Side-chain mutations in a minibinder designed against a putative iron-only hydrogenase system regulator

The target is a putative iron-only hydrogenase system regulator from Desulfovibrionales, or possibly one domain of it.

Target sequence: MKPDTTVRRLGVVGIIVADRQNMARKVNEILSDFGSIIVARTGVPHRERQVAVISVIIDATTNELGALTGRLGMLPQVRVKSLML

Starting binder sequence: GVKRKGYVKDVLVRVGGKIKPRLAVVVITEDENGRITTDTHIFTEPVKKAVAEEQARKLAGSSQKTIDEWMTEMDESDDSEEEAVKKFIDKYLN

Predicted structure:
Amino acid sequence: MKPDTTVRRLGVVGIIVADRQNMARKVNEILSDFGSIIVARTGVPHRERQVAVISVIIDATTNELGALTGRLGMLPQVRVKSLML
Amino acid sequence: GVKRKGYVKDVLVRVGGKIKPRLAVVVITEDENGRITTDTHIFTEPVKKAVAEEQARKLAGSSQKTIDEWMTEMDESDDSEEEAVKKFIDKYLN
Repeated sequence: MKPDTTVRRLGVVGIIVADRQNMARKVNEILSDFGSIIVARTGVPHRERQVAVISVIIDATTNELGALTGRLGMLPQVRVKSLML
Repeated sequence: GVKRKGYVKDVLVRVGGKIKPRLAVVVITEDENGRITTDTHIFTEPVKKAVAEEQARKLAGSSQKTIDEWMTEMDESDDSEEEAVKKFIDKYLN
């Protein structure tokens, strides 16, 4: 019998978007696709480094988190880190 | 349906190695299932409170698509944050 992989946990995802408006748009499209697992988002610009920093609180399974971070991680000029609590 | 409330709050941010007071716009959305989502944008540059309050009020009446775009909208490379907010209001929020 397989373990139940539908357990939902709280987690955080940190996103740094270095490439201006095009990568921010693609990040927005990905986050929109995962809107059902997002509890909160905070956006903070860092104008000197020319990046946007986005903090996301999620309520998700490990599979859902992996799918989100995997899609974000494929984007050029986007850095992503996550943890599940 | 969907309910939204927007407001402005004071936050502390680190700018140039120093802690400064700044403004943030917060939008709280309750969907038709009662689920609450909070979206926050923190201004790291000074923005007039009236401009931030107008953005918050108009976002409360906007679509989820507009909220999602607002969260990831980057300002123009030469614009201040206040100028970027005014352009966003004009373009997407009237």

All structures and binding changes described here are computed predictions rather than laboratory measurements.

(1) In the variant with isoleucine in place of the binder's Thr37 and tryptophan in place of Ser77, predicted recognition equals that of the template, the best design so far. Ile37, like threonine, only grazes target Ile38 and Val39. Trp77 lies against target Arg20, Gln50, Val51 and Ala52 and makes a backbone hydrogen bond to Arg47, without evident benefit. The starting design remains the template.

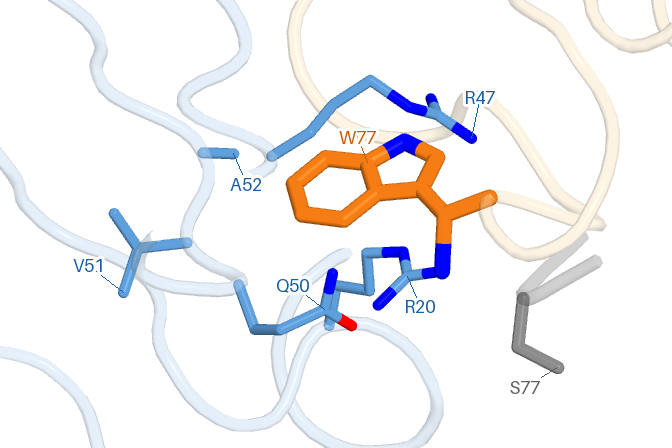
Tryptophan in place of Ser77 near target Arg20, Arg47 and Gln50 to Ala52, with the old side chain gray, the new one orange and target residues blue. Here and below, any dashes link polar atoms that lie close in one sampled model; the description keeps to bonds found in a majority of the models.

(2) With aspartate in place of Thr40, valine in place of Thr72 and aspartate in place of Glu81, the binder is predicted to perform far worse than the template, which stands. No reliable complex emerges. In the template, Thr40 pairs its strand backbone with target Arg41 and Gly43, and Thr72 rests on target Ala24. Aspartate's poor strand propensity may contribute, but no mutation is isolated.

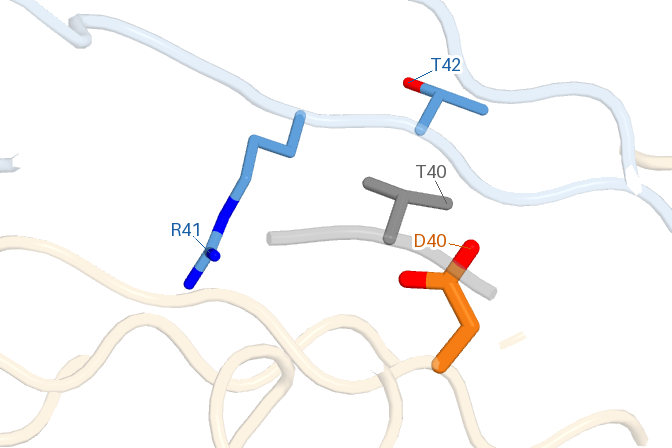
Aspartate in place of Thr40, overlaid on the earlier pose, beside target Arg41 and Thr42.

(3) Tyrosine in place of Thr37, leucine in place of Glu69 and asparagine in place of Glu76 produce essentially unaltered predicted binding. Tyr37 stays peripheral, Leu69 makes a backbone hydrogen bond to target Asn28, and Asn76 settles against target Arg20. These modest additions do not displace the template.

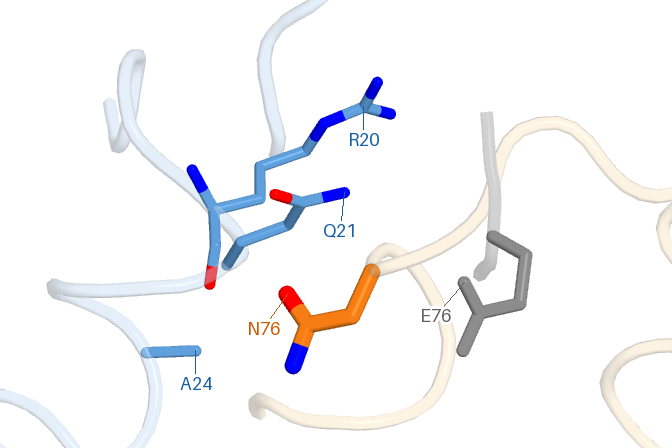
Asparagine in place of Glu76 near target Arg20, Gln21 and Ala24, with the old binder overlaid on the new pose.

(4) With serine in place of Asp68 and leucine in place of Glu69, predicted recognition is far poorer, and the template is kept. The binder cannot be placed with confidence. Asp68, on the second helix, hydrogen-bonds to target Ser32 and forms a salt bridge with target Arg41, which neutral serine cannot reproduce. Since variant 3 tolerates Leu69, losing Asp68 is the likelier cause.

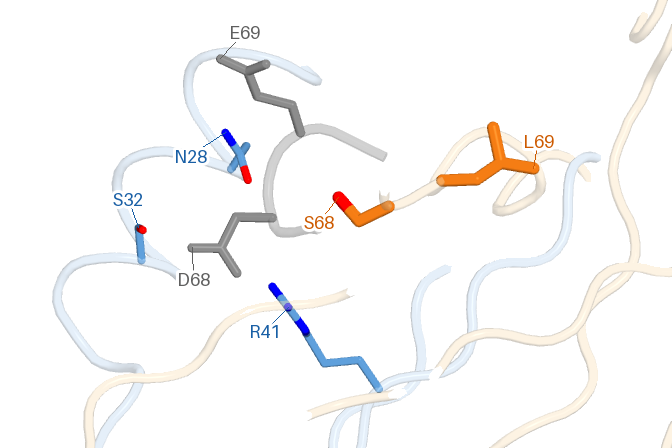
Serine in place of Asp68 and leucine in place of Glu69, overlaid on the earlier pose, near target Asn28, Ser32 and Arg41.

(5) The form with aspartate in place of Lys48, isoleucine in place of Thr66 and alanine in place of Glu81 is predicted to perform far better and becomes the template. None of the new residues keeps steady contact with the target. However, the binder's Glu69 and Glu73 gain salt bridges to target Arg25, and Asp75 meets target Ile54. The second helix may be seated better, though the responsible mutation is unknown.

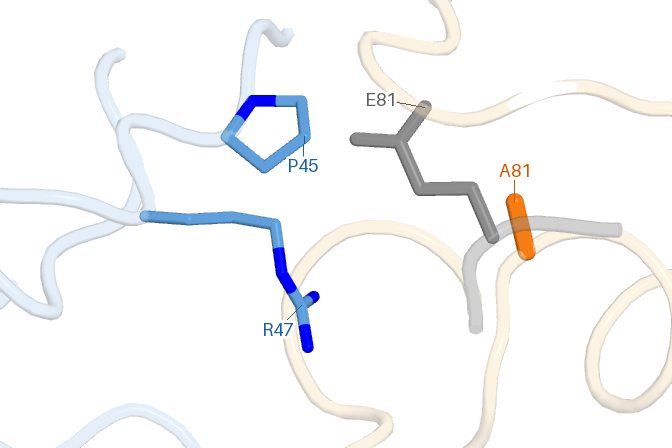
Alanine in place of Glu81, with target Pro45 and Arg47.

(6) Leucine in place of Asp75 produces tighter predicted binding and is carried forward. Aspartate hydrogen-bonds to target Asn28 while lying against Ile54. Leucine instead nestles among target Gly43, Val44, Pro45, Ala52 and Ile54, with a backbone hydrogen bond to Arg20, and the binder's Thr72 takes over the bond to Asn28. This nonpolar patch probably favors a hydrocarbon side chain over a carboxylate, which is costly to strip of water.

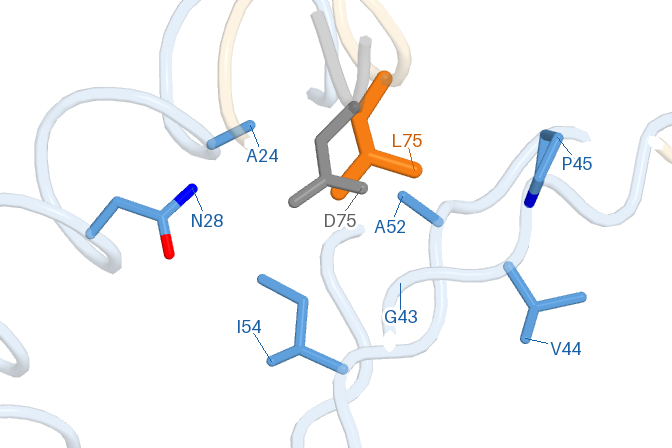
Leucine in place of Asp75 among target Ala24, Asn28, Gly43 to Pro45, Ala52 and Ile54.

(7) In the variant with threonine in place of Arg35 and serine in place of His41, predicted recognition is far poorer, so neither is kept. Arg35 hydrogen-bonds to the target backbone at Gly35, Ser36 and Ile38, whereas threonine makes no lasting contact. Ser41 loses histidine's contact with target Pro45, as does the binder's Thr44. Shorter side chains plausibly loosen both ends of the binding strand.

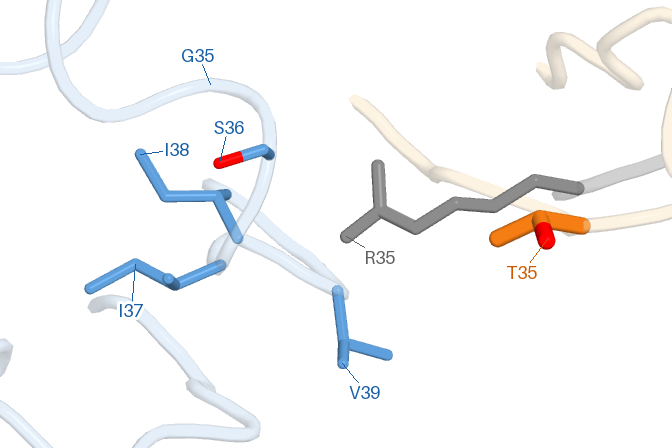
Threonine in place of Arg35 beside target Gly35 to Val39.

(8) The form with arginine in place of Ser77 is predicted to perform on a par with the template, which stays. This loop position bonds to target Arg20 through its backbone either way, which may explain the tolerance. The binder's Glu76 and Asp78 lose packing against target Ala24 and Gln21, respectively, at no apparent cost.

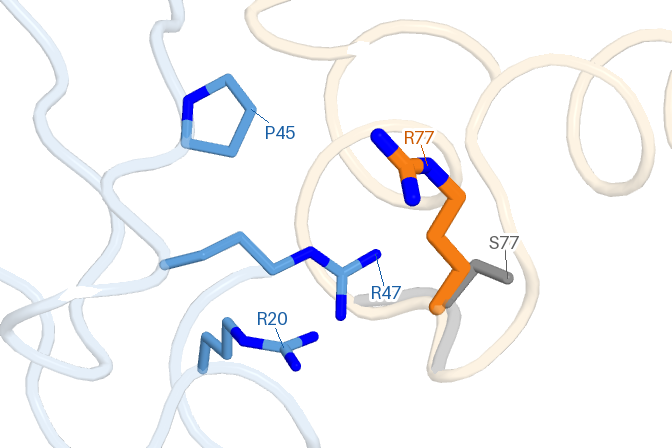
Arginine in place of Ser77 near target Arg20, Pro45 and Arg47.

(9) Glutamine in place of Glu45 and aspartate in place of Leu75 produce weaker predicted binding and are discarded. Gln45 touches target Arg47 but forfeits the salt bridge. Asp75 regains its bond to target Asn28 but leaves Gly43, Val44 and Pro45. Reversing the mutation of variant 6 could account for the decline, leaving the cost of Gln45 uncertain.

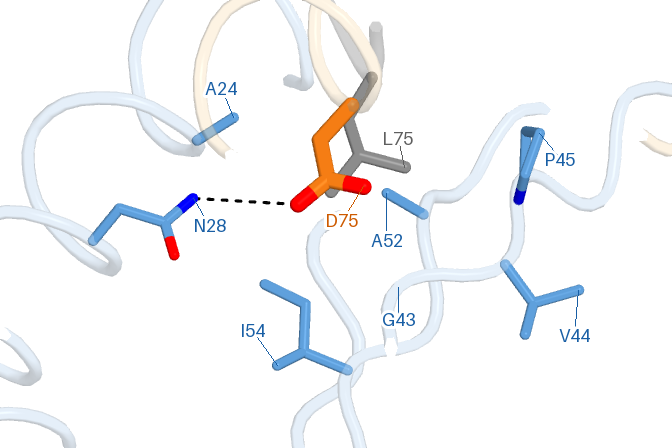
Aspartate in place of Leu75 among target Ala24, Asn28, Gly43 to Pro45, Ala52 and Ile54.

(10) With phenylalanine in place of Trp70 and threonine in place of Ser80, predicted recognition improves, giving a new template. Neither the helix position nor the loop position holds the target, before or after, so contacts do not explain the gain.

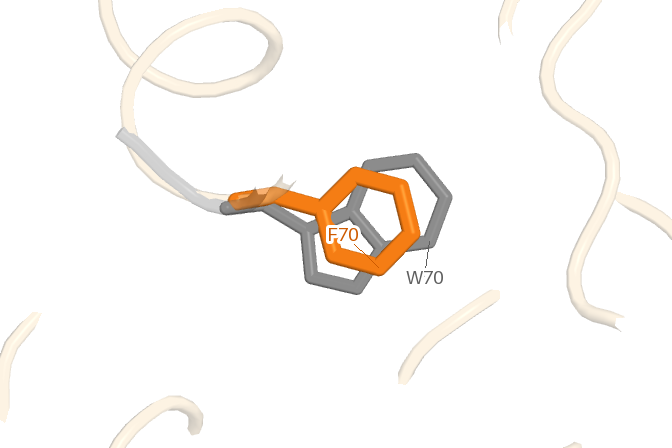
Phenylalanine in place of Trp70, with no target residue close enough to draw.

(11) The form with methionine in place of Thr37 is predicted to match the template and is not adopted. Contact shifts from target Val39 to Ile38 and Arg41. Together with the isoleucine and tyrosine variants, this suggests a permissive strand position.

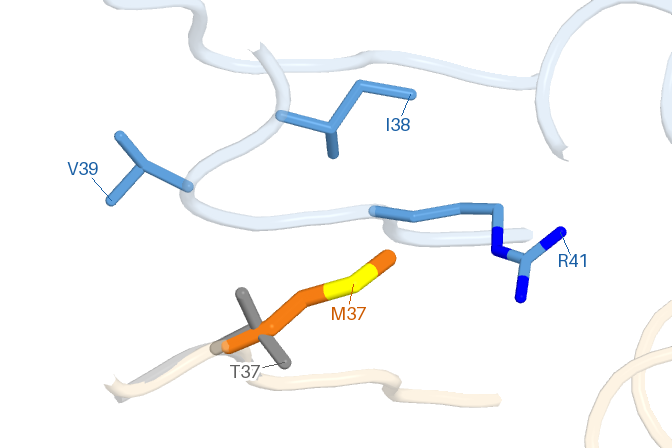
Methionine in place of Thr37 beside target Ile38, Val39 and Arg41.

(12) Alanine in place of Thr38 leaves predicted binding about the same, and the template unchanged. Both residues pair with the backbone of target Val39 and Arg41, an interaction that needs no particular side chain.

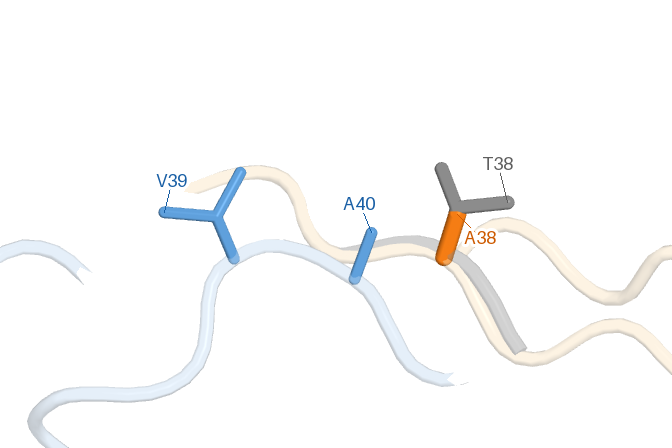
Alanine in place of Thr38 beside target Val39 and Ala40.

(13) In the variant with proline in place of Thr44, predicted recognition is level with that of the retained template. Proline gives up this loop residue's hydrogen bond to the backbone of target Pro45 but rests against both Pro45 and Arg47. The added packing may offset the lost bond.

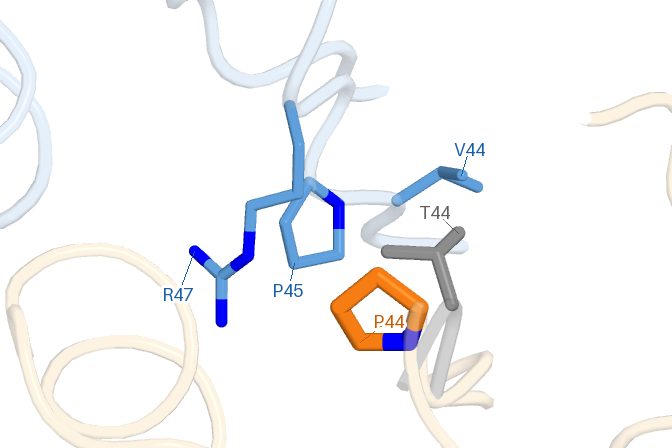
Proline in place of Thr44 near target Val44, Pro45 and Arg47.

(14) With aspartate in place of Thr40, leucine in place of Glu69 and aspartate in place of Glu76, the binder is predicted to perform worse than the template, which stands. Asp40 preserves the strand pairing, so it need not abolish the complex. Leu69 loses the salt bridge to target Arg25, which had not formed at the time of variant 3. The shorter Asp76 releases target Arg20 and Gln21, and the binder's Asp78 loses its salt bridge to Arg20. Any of these changes may contribute.

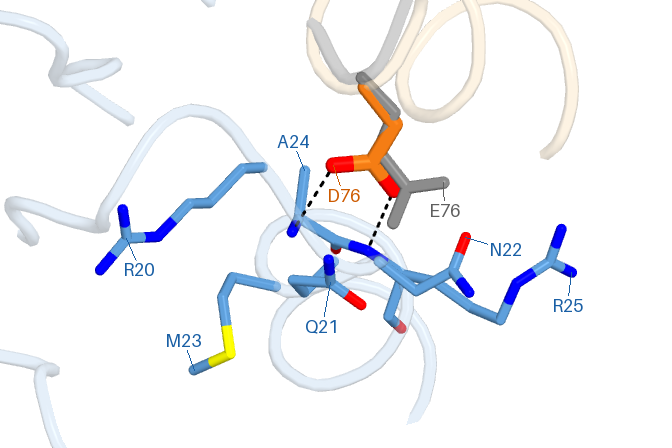
Aspartate in place of Glu76 beside target Arg20 to Arg25.

(15) Arginine in place of Gly16, tryptophan in place of Asp39 and tyrosine in place of Asp78 produce far weaker predicted binding, and none is kept. Arg16 retains a backbone bond to target Glu48 and adds packing. Trp39 and Tyr78 still touch target Arg41 and Arg20, respectively, but no longer form salt bridges. Aromatic bulk appears a poor substitute for charge pairing, although the effects cannot be separated.

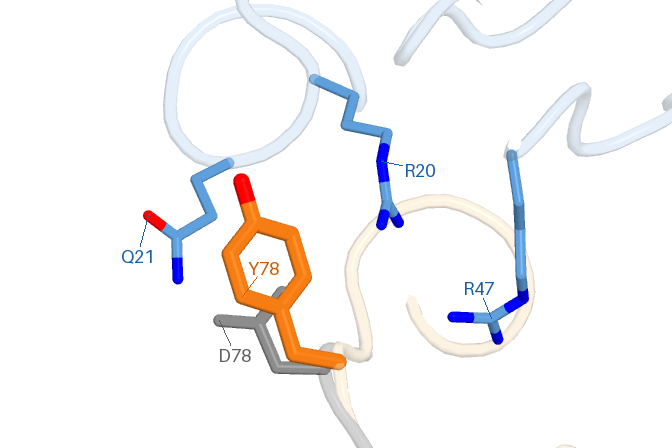
Tyrosine in place of Asp78 near target Arg20, Gln21 and Arg47.

(16) With proline in place of Arg14, methionine in place of His41 and lysine in place of Glu76, predicted recognition is comparable to that of the template, which remains. Position 14 has no steady target contact, and Met41 covers target Pro45 and Gly43. Lys76 brings positive charge near target Arg25 but keeps the backbone bond to Arg20, which may matter more.

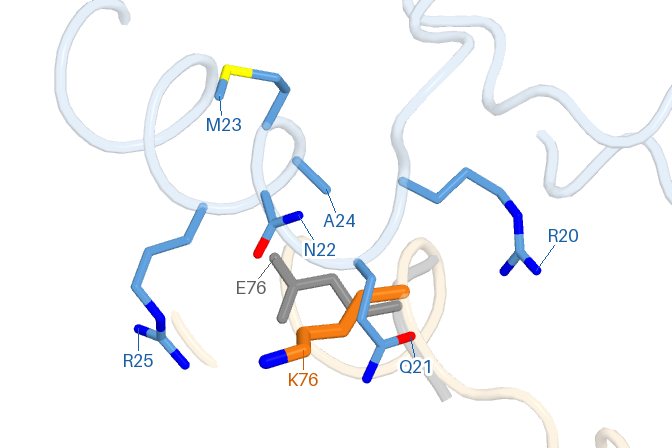
Lysine in place of Glu76 beside target Arg20 to Arg25.

(17) The form with methionine in place of Arg35 and lysine in place of Met71 is predicted to perform far worse and is set aside. Met35 lacks arginine's hydrogen bond to the backbone of target Ser36. Lys71 puts a like charge beside target Arg41, and the binder's Asp68 loses its salt bridge there. Both mutations are plausible causes.

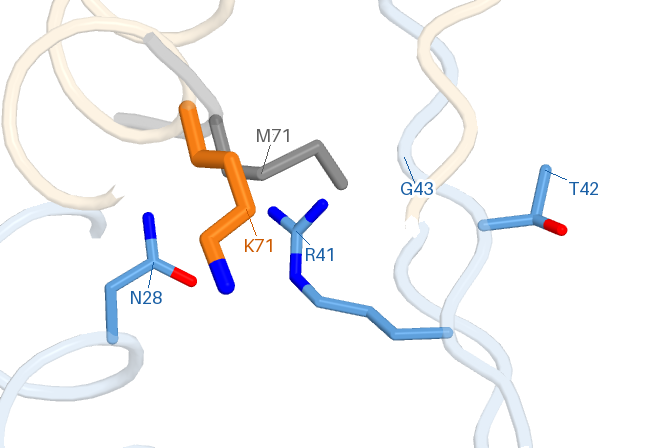
Lysine in place of Met71 near target Asn28 and Arg41 to Gly43.

The best design is variant 10, which carries Asp48, Ile66, Phe70, Leu75, Thr80 and Ala81. It is predicted to bind far better than the starting design, through a confidently modelled interface.

Final binder sequence: GVKRKGYVKDVLVRVGGKIKPRLAVVVITEDENGRITTDTHIFTEPVDKAVAEEQARKLAGSSQKIIDEFMTEMLESDDTAEEAVKKFIDKYLN

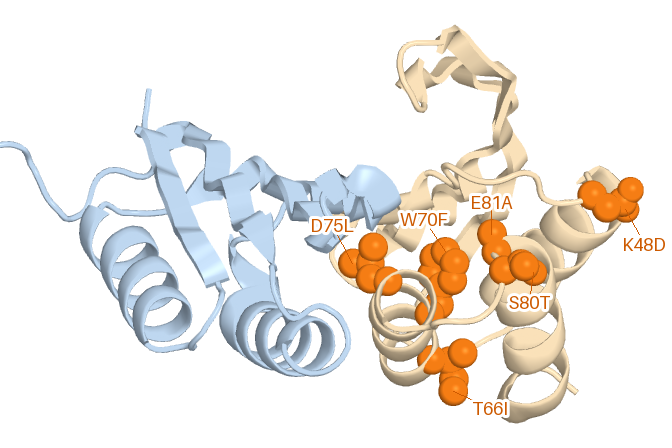
The final complex, with the target pale blue, the binder pale orange and side chains that differ from the start as orange spheres.

The predictions favor a binder that pairs a strand with the target and lays a helix alongside. Binder positions 38, 40 and 42 supply backbone bonds to target Val39, Arg41 and Gly43. The clearest side-chain preference is for leucine over aspartate at binder position 75, facing the nonpolar patch around target Val44, Pro45, Ala52 and Ile54. Binder positions 37, 38, 44 and 77 tolerate the replacements tried.

The remaining preferences rest on combined mutations and are less certain. The predictions favor acidic binder residues opposite the target's arginines: Asp39 and Asp68 at Arg41, Glu69 and Glu73 at Arg25, Asp78 at Arg20, and perhaps Glu45 at Arg47. They also favor binder Arg35 reaching the backbone of target Ser36, and histidine or methionine at binder position 41 covering target Pro45. They disfavor a carboxylate on the nonpolar patch, a positive charge at binder position 71, and trading salt bridges for neutral or aromatic side chains.